Scientist: How does the starting minibinder sit on its target, a nuclear transport factor 2 family protein from Actinomycetes?

The target is MDTIPTPIKNFLDAVNRHDPDALSALTADATVDDWGKKLTGITEITAWSNKEFAGSNPTLTITDVKNDGDASQGGSVTITGDWQSDWANGPSAFTFTLDGDKISSMTIRKG

The starting design is MLEERIEREIAQADYEDAMYARRAFLDMLEELEASGELSAEEAERLYEVLKAAGKRHAEEHPNGN

Here is the predicted structure of the unmutated complex.
Amino acid sequence: MDTIPTPIKNFLDAVNRHDPDALSALTADATVDDWGKKLTGITEITAWSNKEFAGSNPTLTITDVKNDGDASQGGSVTITGDWQSDWANGPSAFTFTLDGDKISSMTIRKG
Amino acid sequence: MLEERIEREIAQADYEDAMYARRAFLDMLEELEASGELSAEEAERLYEVLKAAGKRHAEEHPNGN
Repeated sequence: MDTIPTPIKNFLDAVNRHDPDALSALTADATVDDWGKKLTGITEITAWSNKEFAGSNPTLTITDVKNDGDASQGGSVTITGDWQSDWANGPSAFTFTLDGDKISSMTIRKG
Repeated sequence: MLEERIEREIAQADYEDAMYARRAFLDMLEELEASGELSAEEAERLYEVLKAAGKRHAEEHPNGN
């Protein structure tokens, strides 16, 4: 299991703590793709998160980390784990890219 | 009835298809509420149906299958 880049680790820890400031880990123009729902910018992402992500009382138990290149230089990192929430429970894979020390994209699929 | 359709389609799918179906139902409910075709009360009830269907699916498919 590869090392989790620090911005991503801090974000996922904040999500697991139900921290209302977890989304501060994202760039202002970040994107999220939640099983095909595409969101751009912190305003759209916050509305989605309140309803479906942070607002779903989530817990992610990480089982694997895989880097595909360097996430801050055109690559990505995929975090696989067990997702437990009000909406759904099951294996999830979160693929992140970085812009500096912030998350520029997060894509959610089956883990 | 939309409730029955939600329950049936989620229950009958494997995990990946159930998650895509969940996504599609959530998007549809959001659009219907925004257009006024569903009241806020009706939308909330259907969101609860969808949450319950997702939880039941997880209980019946404990590893995403």

Colleague: Its second and third helices form the interface. On the second, Tyr15 lies against the target's Gly90 and Pro91, Met19 and Tyr20 touch Trp35, and Arg23, Asp27 and Glu30 form salt bridges. On the third, Tyr47, Leu50 and Lys51 gather around the target's Trp87. All structures and outcomes here are computed predictions, untested by experiment.

Scientist: What happens on changing the binder's lysine 51 to tryptophan, where it touches target Trp87?

Colleague: The mutant is a poorer predicted binder. The new ring still meets Trp87, and binder Arg22 now does too, but binder Tyr47 loses that contact. The bulk may unsettle its neighbours.

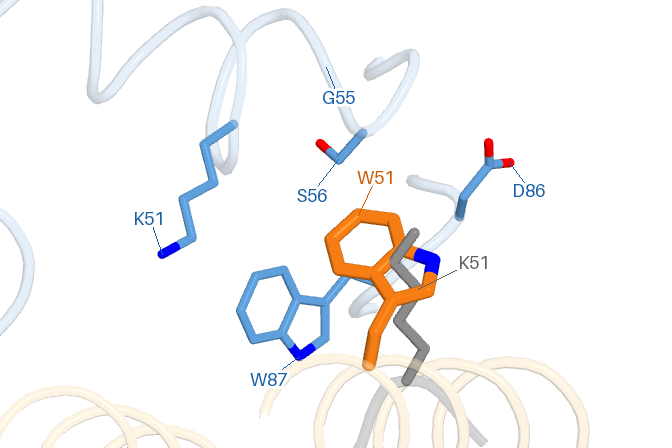
Lysine 51 to tryptophan, with the old side chain gray, the new one orange and target residues, including Asp86 and Trp87, blue. Throughout, dashed lines are the polar contacts of just the one model drawn; the text goes by what most predictions agree on, which may be fewer bonds.

Scientist: Binder Tyr15 touches Gly90, Pro91 and Lys110 and hydrogen-bonds to Pro91's backbone. What about tyrosine 15 to asparagine?

Colleague: Predicted binding is reduced. No reliable pose emerges, perhaps because asparagine cannot replace the ring's broad surface.

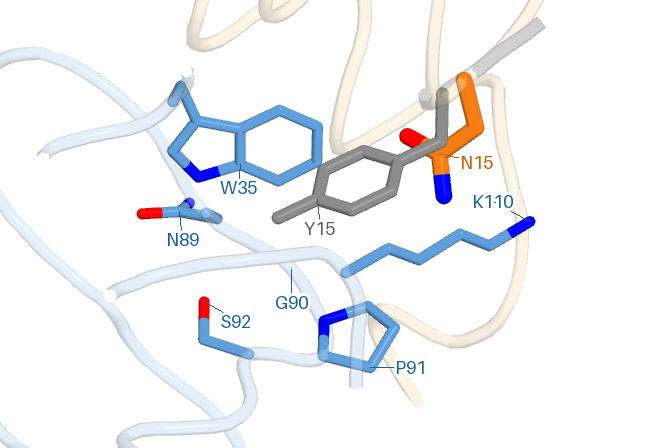
Tyrosine 15 to asparagine, near target Gly90, Pro91 and Lys110.

Scientist: Back beside target Trp87, how does lysine 51 to threonine fare?

Colleague: The modelled interface deteriorates, and the binder's placement is uncertain. A short, branched side chain may lack the necessary reach.

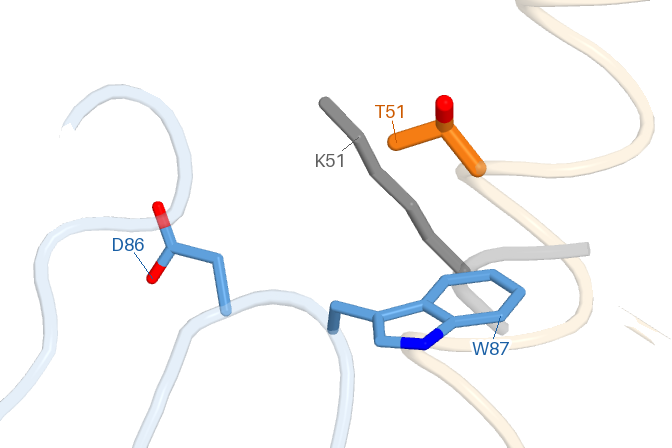
Lysine 51 to threonine, beside target Asp86 and Trp87.

Scientist: Binder Leu50 also rests on Trp87. And leucine 50 to phenylalanine?

Colleague: That gives a poorer predicted binder. Without a dependable pose, crowding by the larger ring is only a guess.

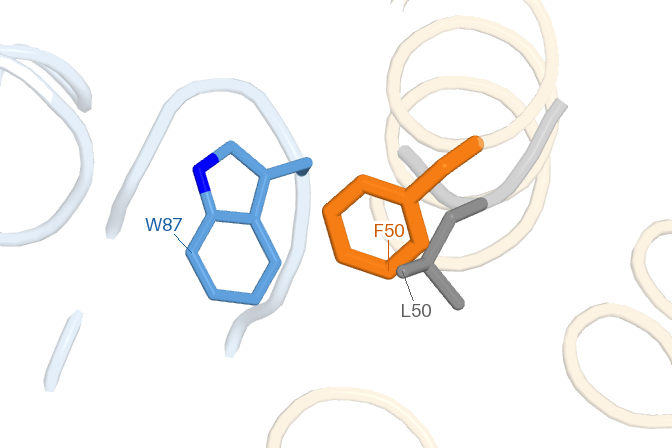
Leucine 50 to phenylalanine, beside target Trp87.

Scientist: What about methionine 19 to phenylalanine, where the binder touches the target's Trp35 and Ala88?

Colleague: Predicted binding drops, and the complex cannot be modelled confidently. A rigid ring may fit less easily than flexible methionine.

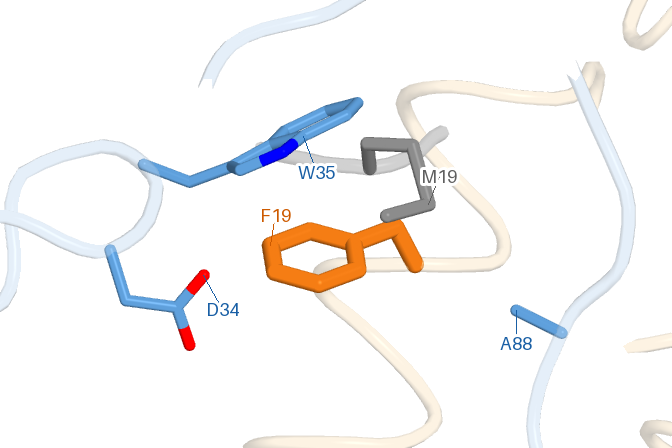
Methionine 19 to phenylalanine, near target Trp35 and Ala88.

Scientist: Binder Arg23 forms salt bridges with Asp34 and Glu52 and touches Trp35 and Lys37, while Ala58 touches Asn89. Suppose we combine arginine 23 to aspartate with alanine 58 to histidine?

Colleague: The modelled interface deteriorates sharply, leaving no trustworthy pose. Aspartate could repel the target's two acids, but the mutations' effects cannot be separated.

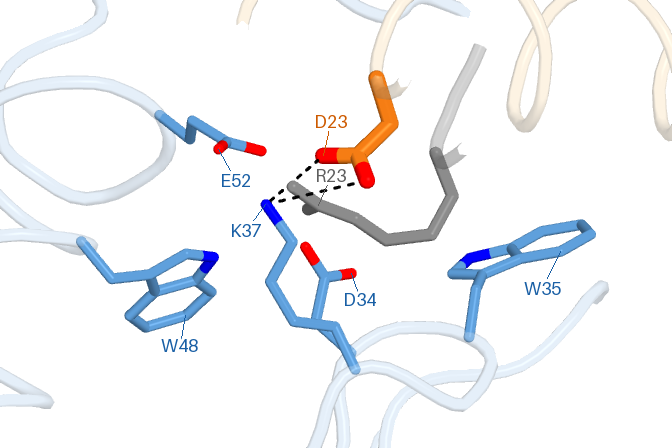
Arginine 23 to aspartate, near target Asp34, Lys37 and Glu52.

Scientist: Binder Glu30 pairs with target Lys37, and binder Lys51 lies on Trp87. How about glutamate 30 to glutamine with lysine 51 to tryptophan?

Colleague: Predicted binding is reduced, and the arrangement is uncertain. The tryptophan is unfavorable alone, so the cost of removing the salt bridge is unclear.

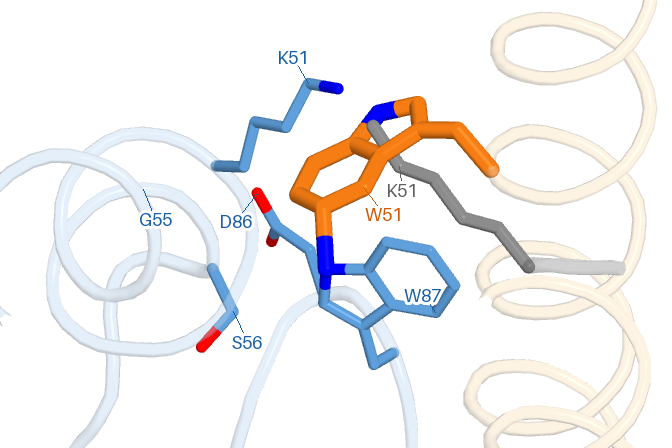
Lysine 51 to tryptophan, near target Gly55, Asp86 and Trp87.

Scientist: And arginine 23 to phenylalanine alone, at the position bridging target Asp34 and Glu52?

Colleague: It is a poorer predicted binder. The ring touches Asp34 and Trp35, but the salt bridges disappear, as does binder Tyr47's hydrogen bond to the target's own Lys51. Packing apparently cannot replace charge pairing here.

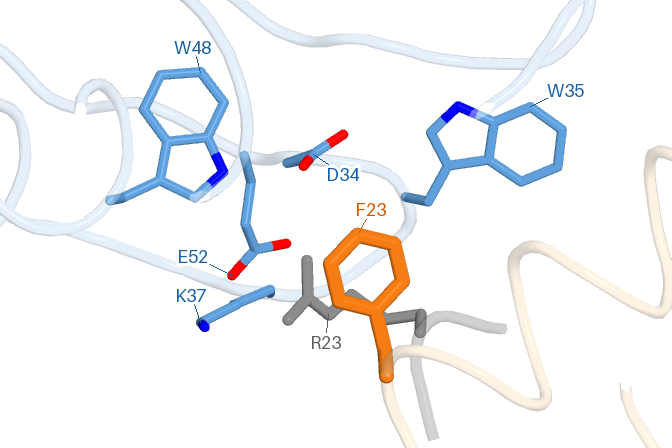
Arginine 23 to phenylalanine, near target Asp34, Trp35 and Glu52.

Scientist: Returning to the contact with target Trp35 and Ala88, what does methionine 19 to tyrosine do?

Colleague: The modelled interface deteriorates, with no clear placement. Like phenylalanine, tyrosine suggests that aromatic bulk suits this spot poorly.

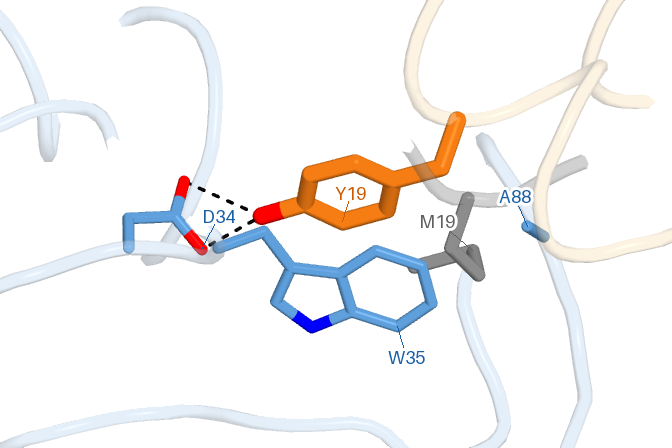
Methionine 19 to tyrosine, near target Trp35 and Ala88.

Scientist: Gly64, in a binder loop, only grazes Pro91 and Lys110. What about glycine 64 to alanine?

Colleague: Predicted binding is essentially unchanged. Alanine makes no lasting target contact, so the position seems peripheral. The starting sequence remains the working design.

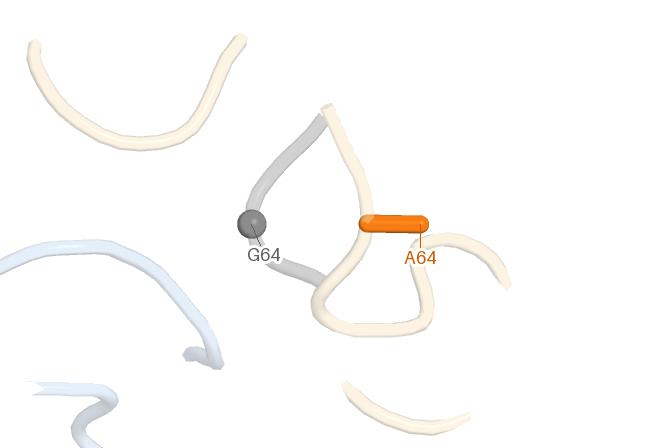
Glycine 64 to alanine, with the old binder laid onto the new pose and no target residue near enough to draw.

Scientist: How about methionine 19 to glutamine, again beside target Trp35 and Ala88?

Colleague: This is a better predicted binder and becomes the working design. Gln19 keeps Trp35 but loses Ala88, while binder Leu26 gains contact with Glu52. A flexible, polar side chain of similar size may suit the site, though the contacts don't fully explain the gain.

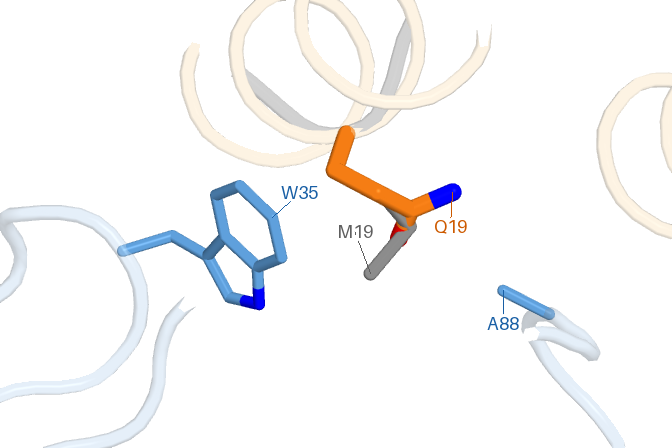
Methionine 19 to glutamine, beside target Trp35 and Ala88.

Scientist: Binder Tyr47 hydrogen-bonds to target Lys51 and touches both it and Trp87. What follows from tyrosine 47 to tryptophan?

Colleague: Predicted binding falls. Trp47 keeps only the packing against target Lys51, and the binder's Leu26 and Lys51 also lose Trp87. The larger ring probably disrupts that cluster.

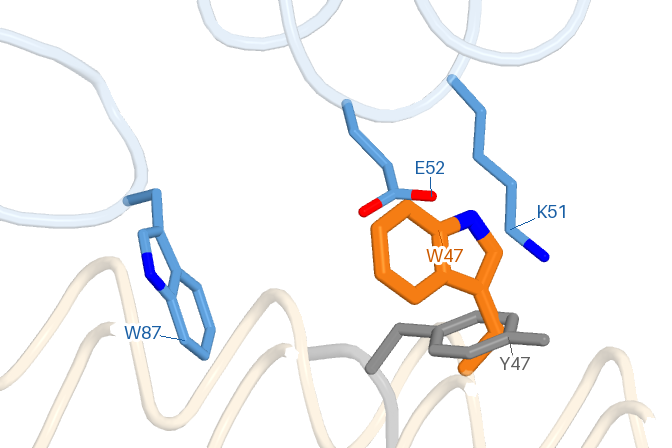
Tyrosine 47 to tryptophan, near target Lys51, Glu52 and Trp87.

Scientist: Binder Glu42 has no stable target contact, and binder Lys51 now touches Asp86 and Trp87. What about glutamate 42 to threonine with lysine 51 to arginine?

Colleague: Predicted binding stays about the same, so neither is kept. Thr42 remains unengaged. Arg51 retains Trp87 and forms a salt bridge with Asp86, without evident benefit.

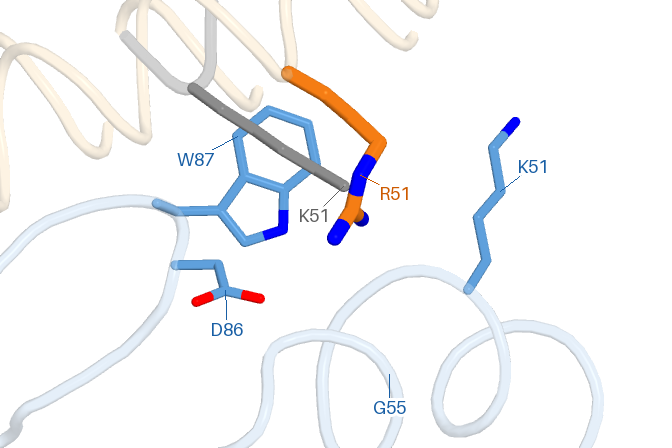
Lysine 51 to arginine, beside target Asp86 and Trp87.

Scientist: Binder Asp27 forms a salt bridge with Lys37. And aspartate 27 to proline?

Colleague: The modelled interface deteriorates. The bridge goes and other contacts shift: binder Tyr15 leaves Gly90 and Pro91, Glu16 leaves Lys110, and Asp17 meets Trp35. Proline probably distorts the helix as well as removing a charge.

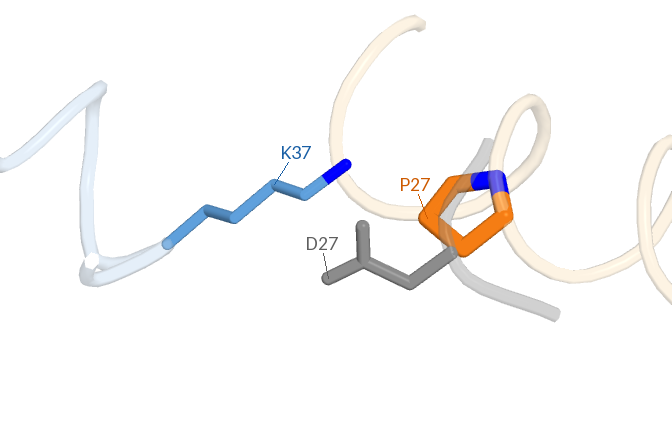
Aspartate 27 to proline, beside target Lys37.

Scientist: Binder Lys51 touches Asp86 and Trp87, while Gly54 just brushes Trp87. What of lysine 51 to arginine with glycine 54 to phenylalanine?

Colleague: Predicted binding is greatly improved, and both join Gln19 in the working design. Phe54 lies against Trp87, which binder Leu50 no longer touches. Arg51 contacts Trp87, pairs with Asp86 and hydrogen-bonds to the target's Gly55 backbone. The ring plausibly fills space glycine leaves empty, though this pair alone cannot assign credit.

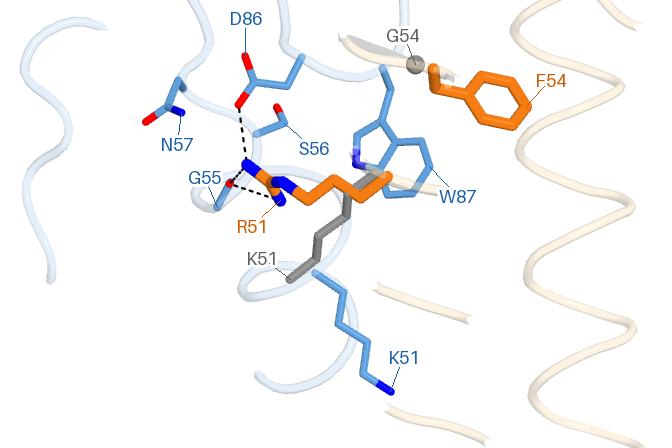
Lysine 51 to arginine and glycine 54 to phenylalanine, near target Gly55, Asp86 and Trp87, with the old binder laid onto the new pose.

Scientist: At that contact with Trp87, what does phenylalanine 54 to methionine do?

Colleague: It makes a far poorer predicted binder. Methionine scarcely reaches Trp87, binder Leu50 returns to it, and Tyr15 loses the target's Ala88, Asn89 and Ser92. The aromatic ring seems to influence how the whole binder sits.

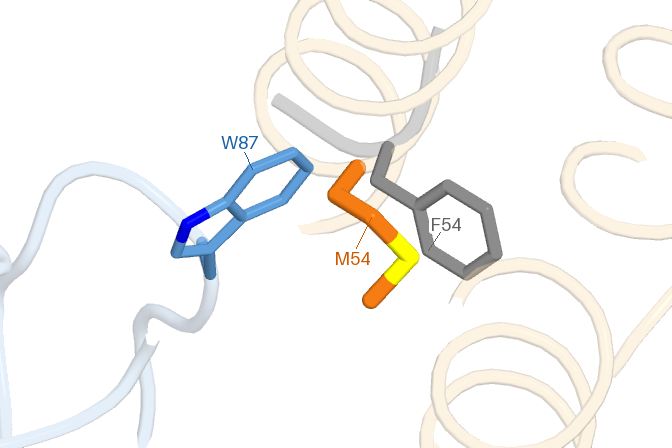
Phenylalanine 54 to methionine, beside target Trp87, with the old binder laid onto the new pose.

Scientist: And reverting arginine 51 to lysine, where it meets target Gly55, Asp86 and Trp87?

Colleague: Predicted binding is about level, so Arg51 stays. Lysine keeps all three partners, though without the salt bridge. That points to Phe54 as the main source of the pair's gain.

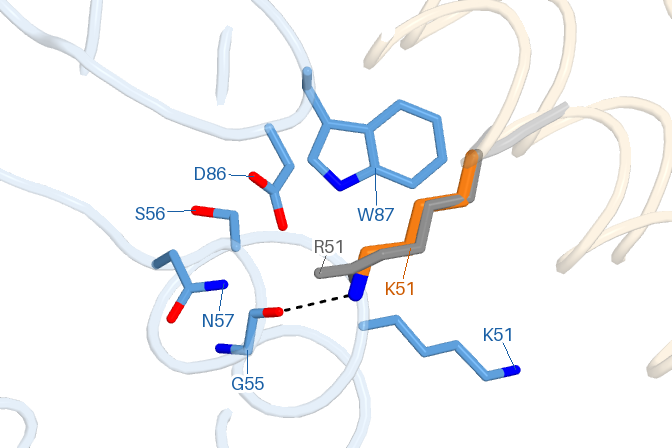
Arginine 51 to lysine, near target Gly55, Asp86 and Trp87.

Scientist: Binder Tyr15 now touches Trp35 and Ala88 through Pro91, and hydrogen-bonds to Ser92. What if tyrosine 15 to asparagine accompanies arginine 51 to lysine, at the Asp86 salt bridge?

Colleague: The modelled interface deteriorates severely. Asn15 touches only Asn89, binder Lys51 only Trp87, and Glu16 loses Trp35. Since the lysine alone changes little, losing tyrosine's broad contact is the likely cause.

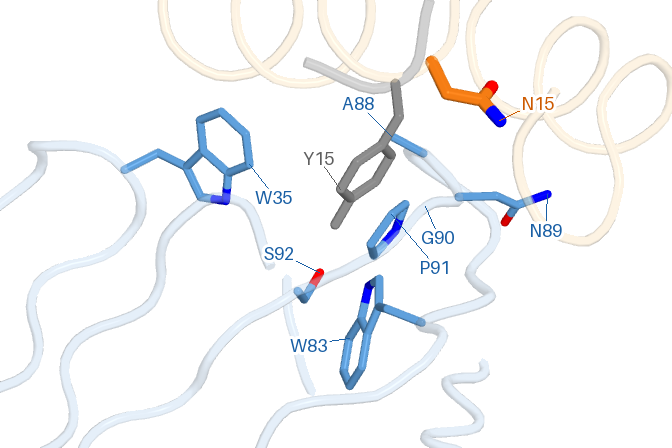
Tyrosine 15 to asparagine, near target Trp35, Asn89 and Ser92.

Scientist: Binder Arg22 pairs with Asp34 and Glu52 and touches Trp87. What about arginine 22 to glutamate, with tyrosine 15 to valine at that same patch by Ser92?

Colleague: Predicted binding is greatly reduced, and no credible pose emerges. Charge repulsion and lost ring packing could both contribute, in unknown proportions.

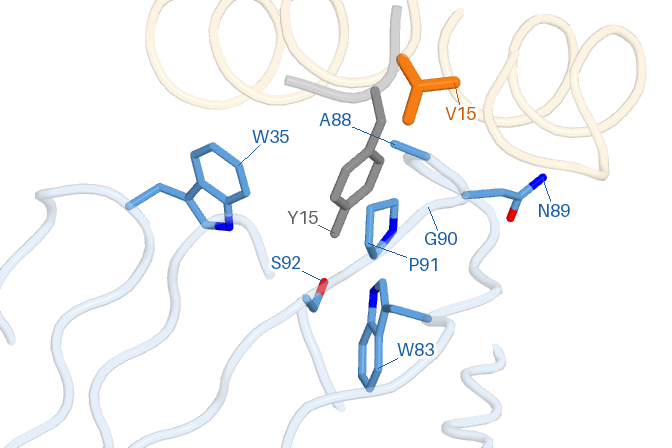
Tyrosine 15 to valine, near target Trp35, Pro91 and Ser92, with the mutant laid onto the earlier design's pose.

Scientist: Which design comes out best overall?

Colleague: The one carrying methionine 19 to glutamine, lysine 51 to arginine and glycine 54 to phenylalanine. It is a far better predicted binder than the start, with a confidently modelled interface.

Its sequence is MLEERIEREIAQADYEDAQYARRAFLDMLEELEASGELSAEEAERLYEVLRAAFKRHAEEHPNGN

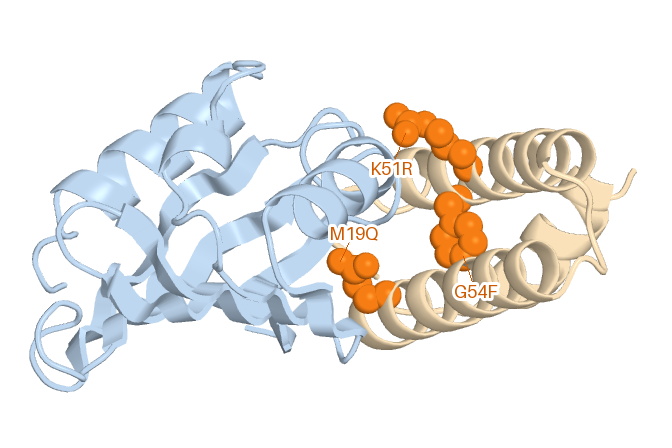
The final complex, with the target pale blue, the binder pale orange and side chains that differ from the start as orange spheres.

Scientist: So what does this target want from a binder?

Colleague: The predictions favor two aromatic anchors: Phe54 against target Trp87, and Tyr15 across target Trp35 and Ala88 through Ser92. Around Trp87, they favor tyrosine at binder position 47 and a long, positive side chain at 51, either lysine or arginine. Beside Trp35, glutamine is preferred at 19.

The favored design also matches charges, with Arg22 and Arg23 facing the target's Asp34 and Glu52, and Asp27 and Glu30 facing its Lys37, although no mutant isolates Arg22 or Glu30. The predictions argue against small replacements at 15, methionine or glycine at 54, rings at 19, 23, 50 or 51, tryptophan at 47, threonine at 51, and proline within the helix at 27.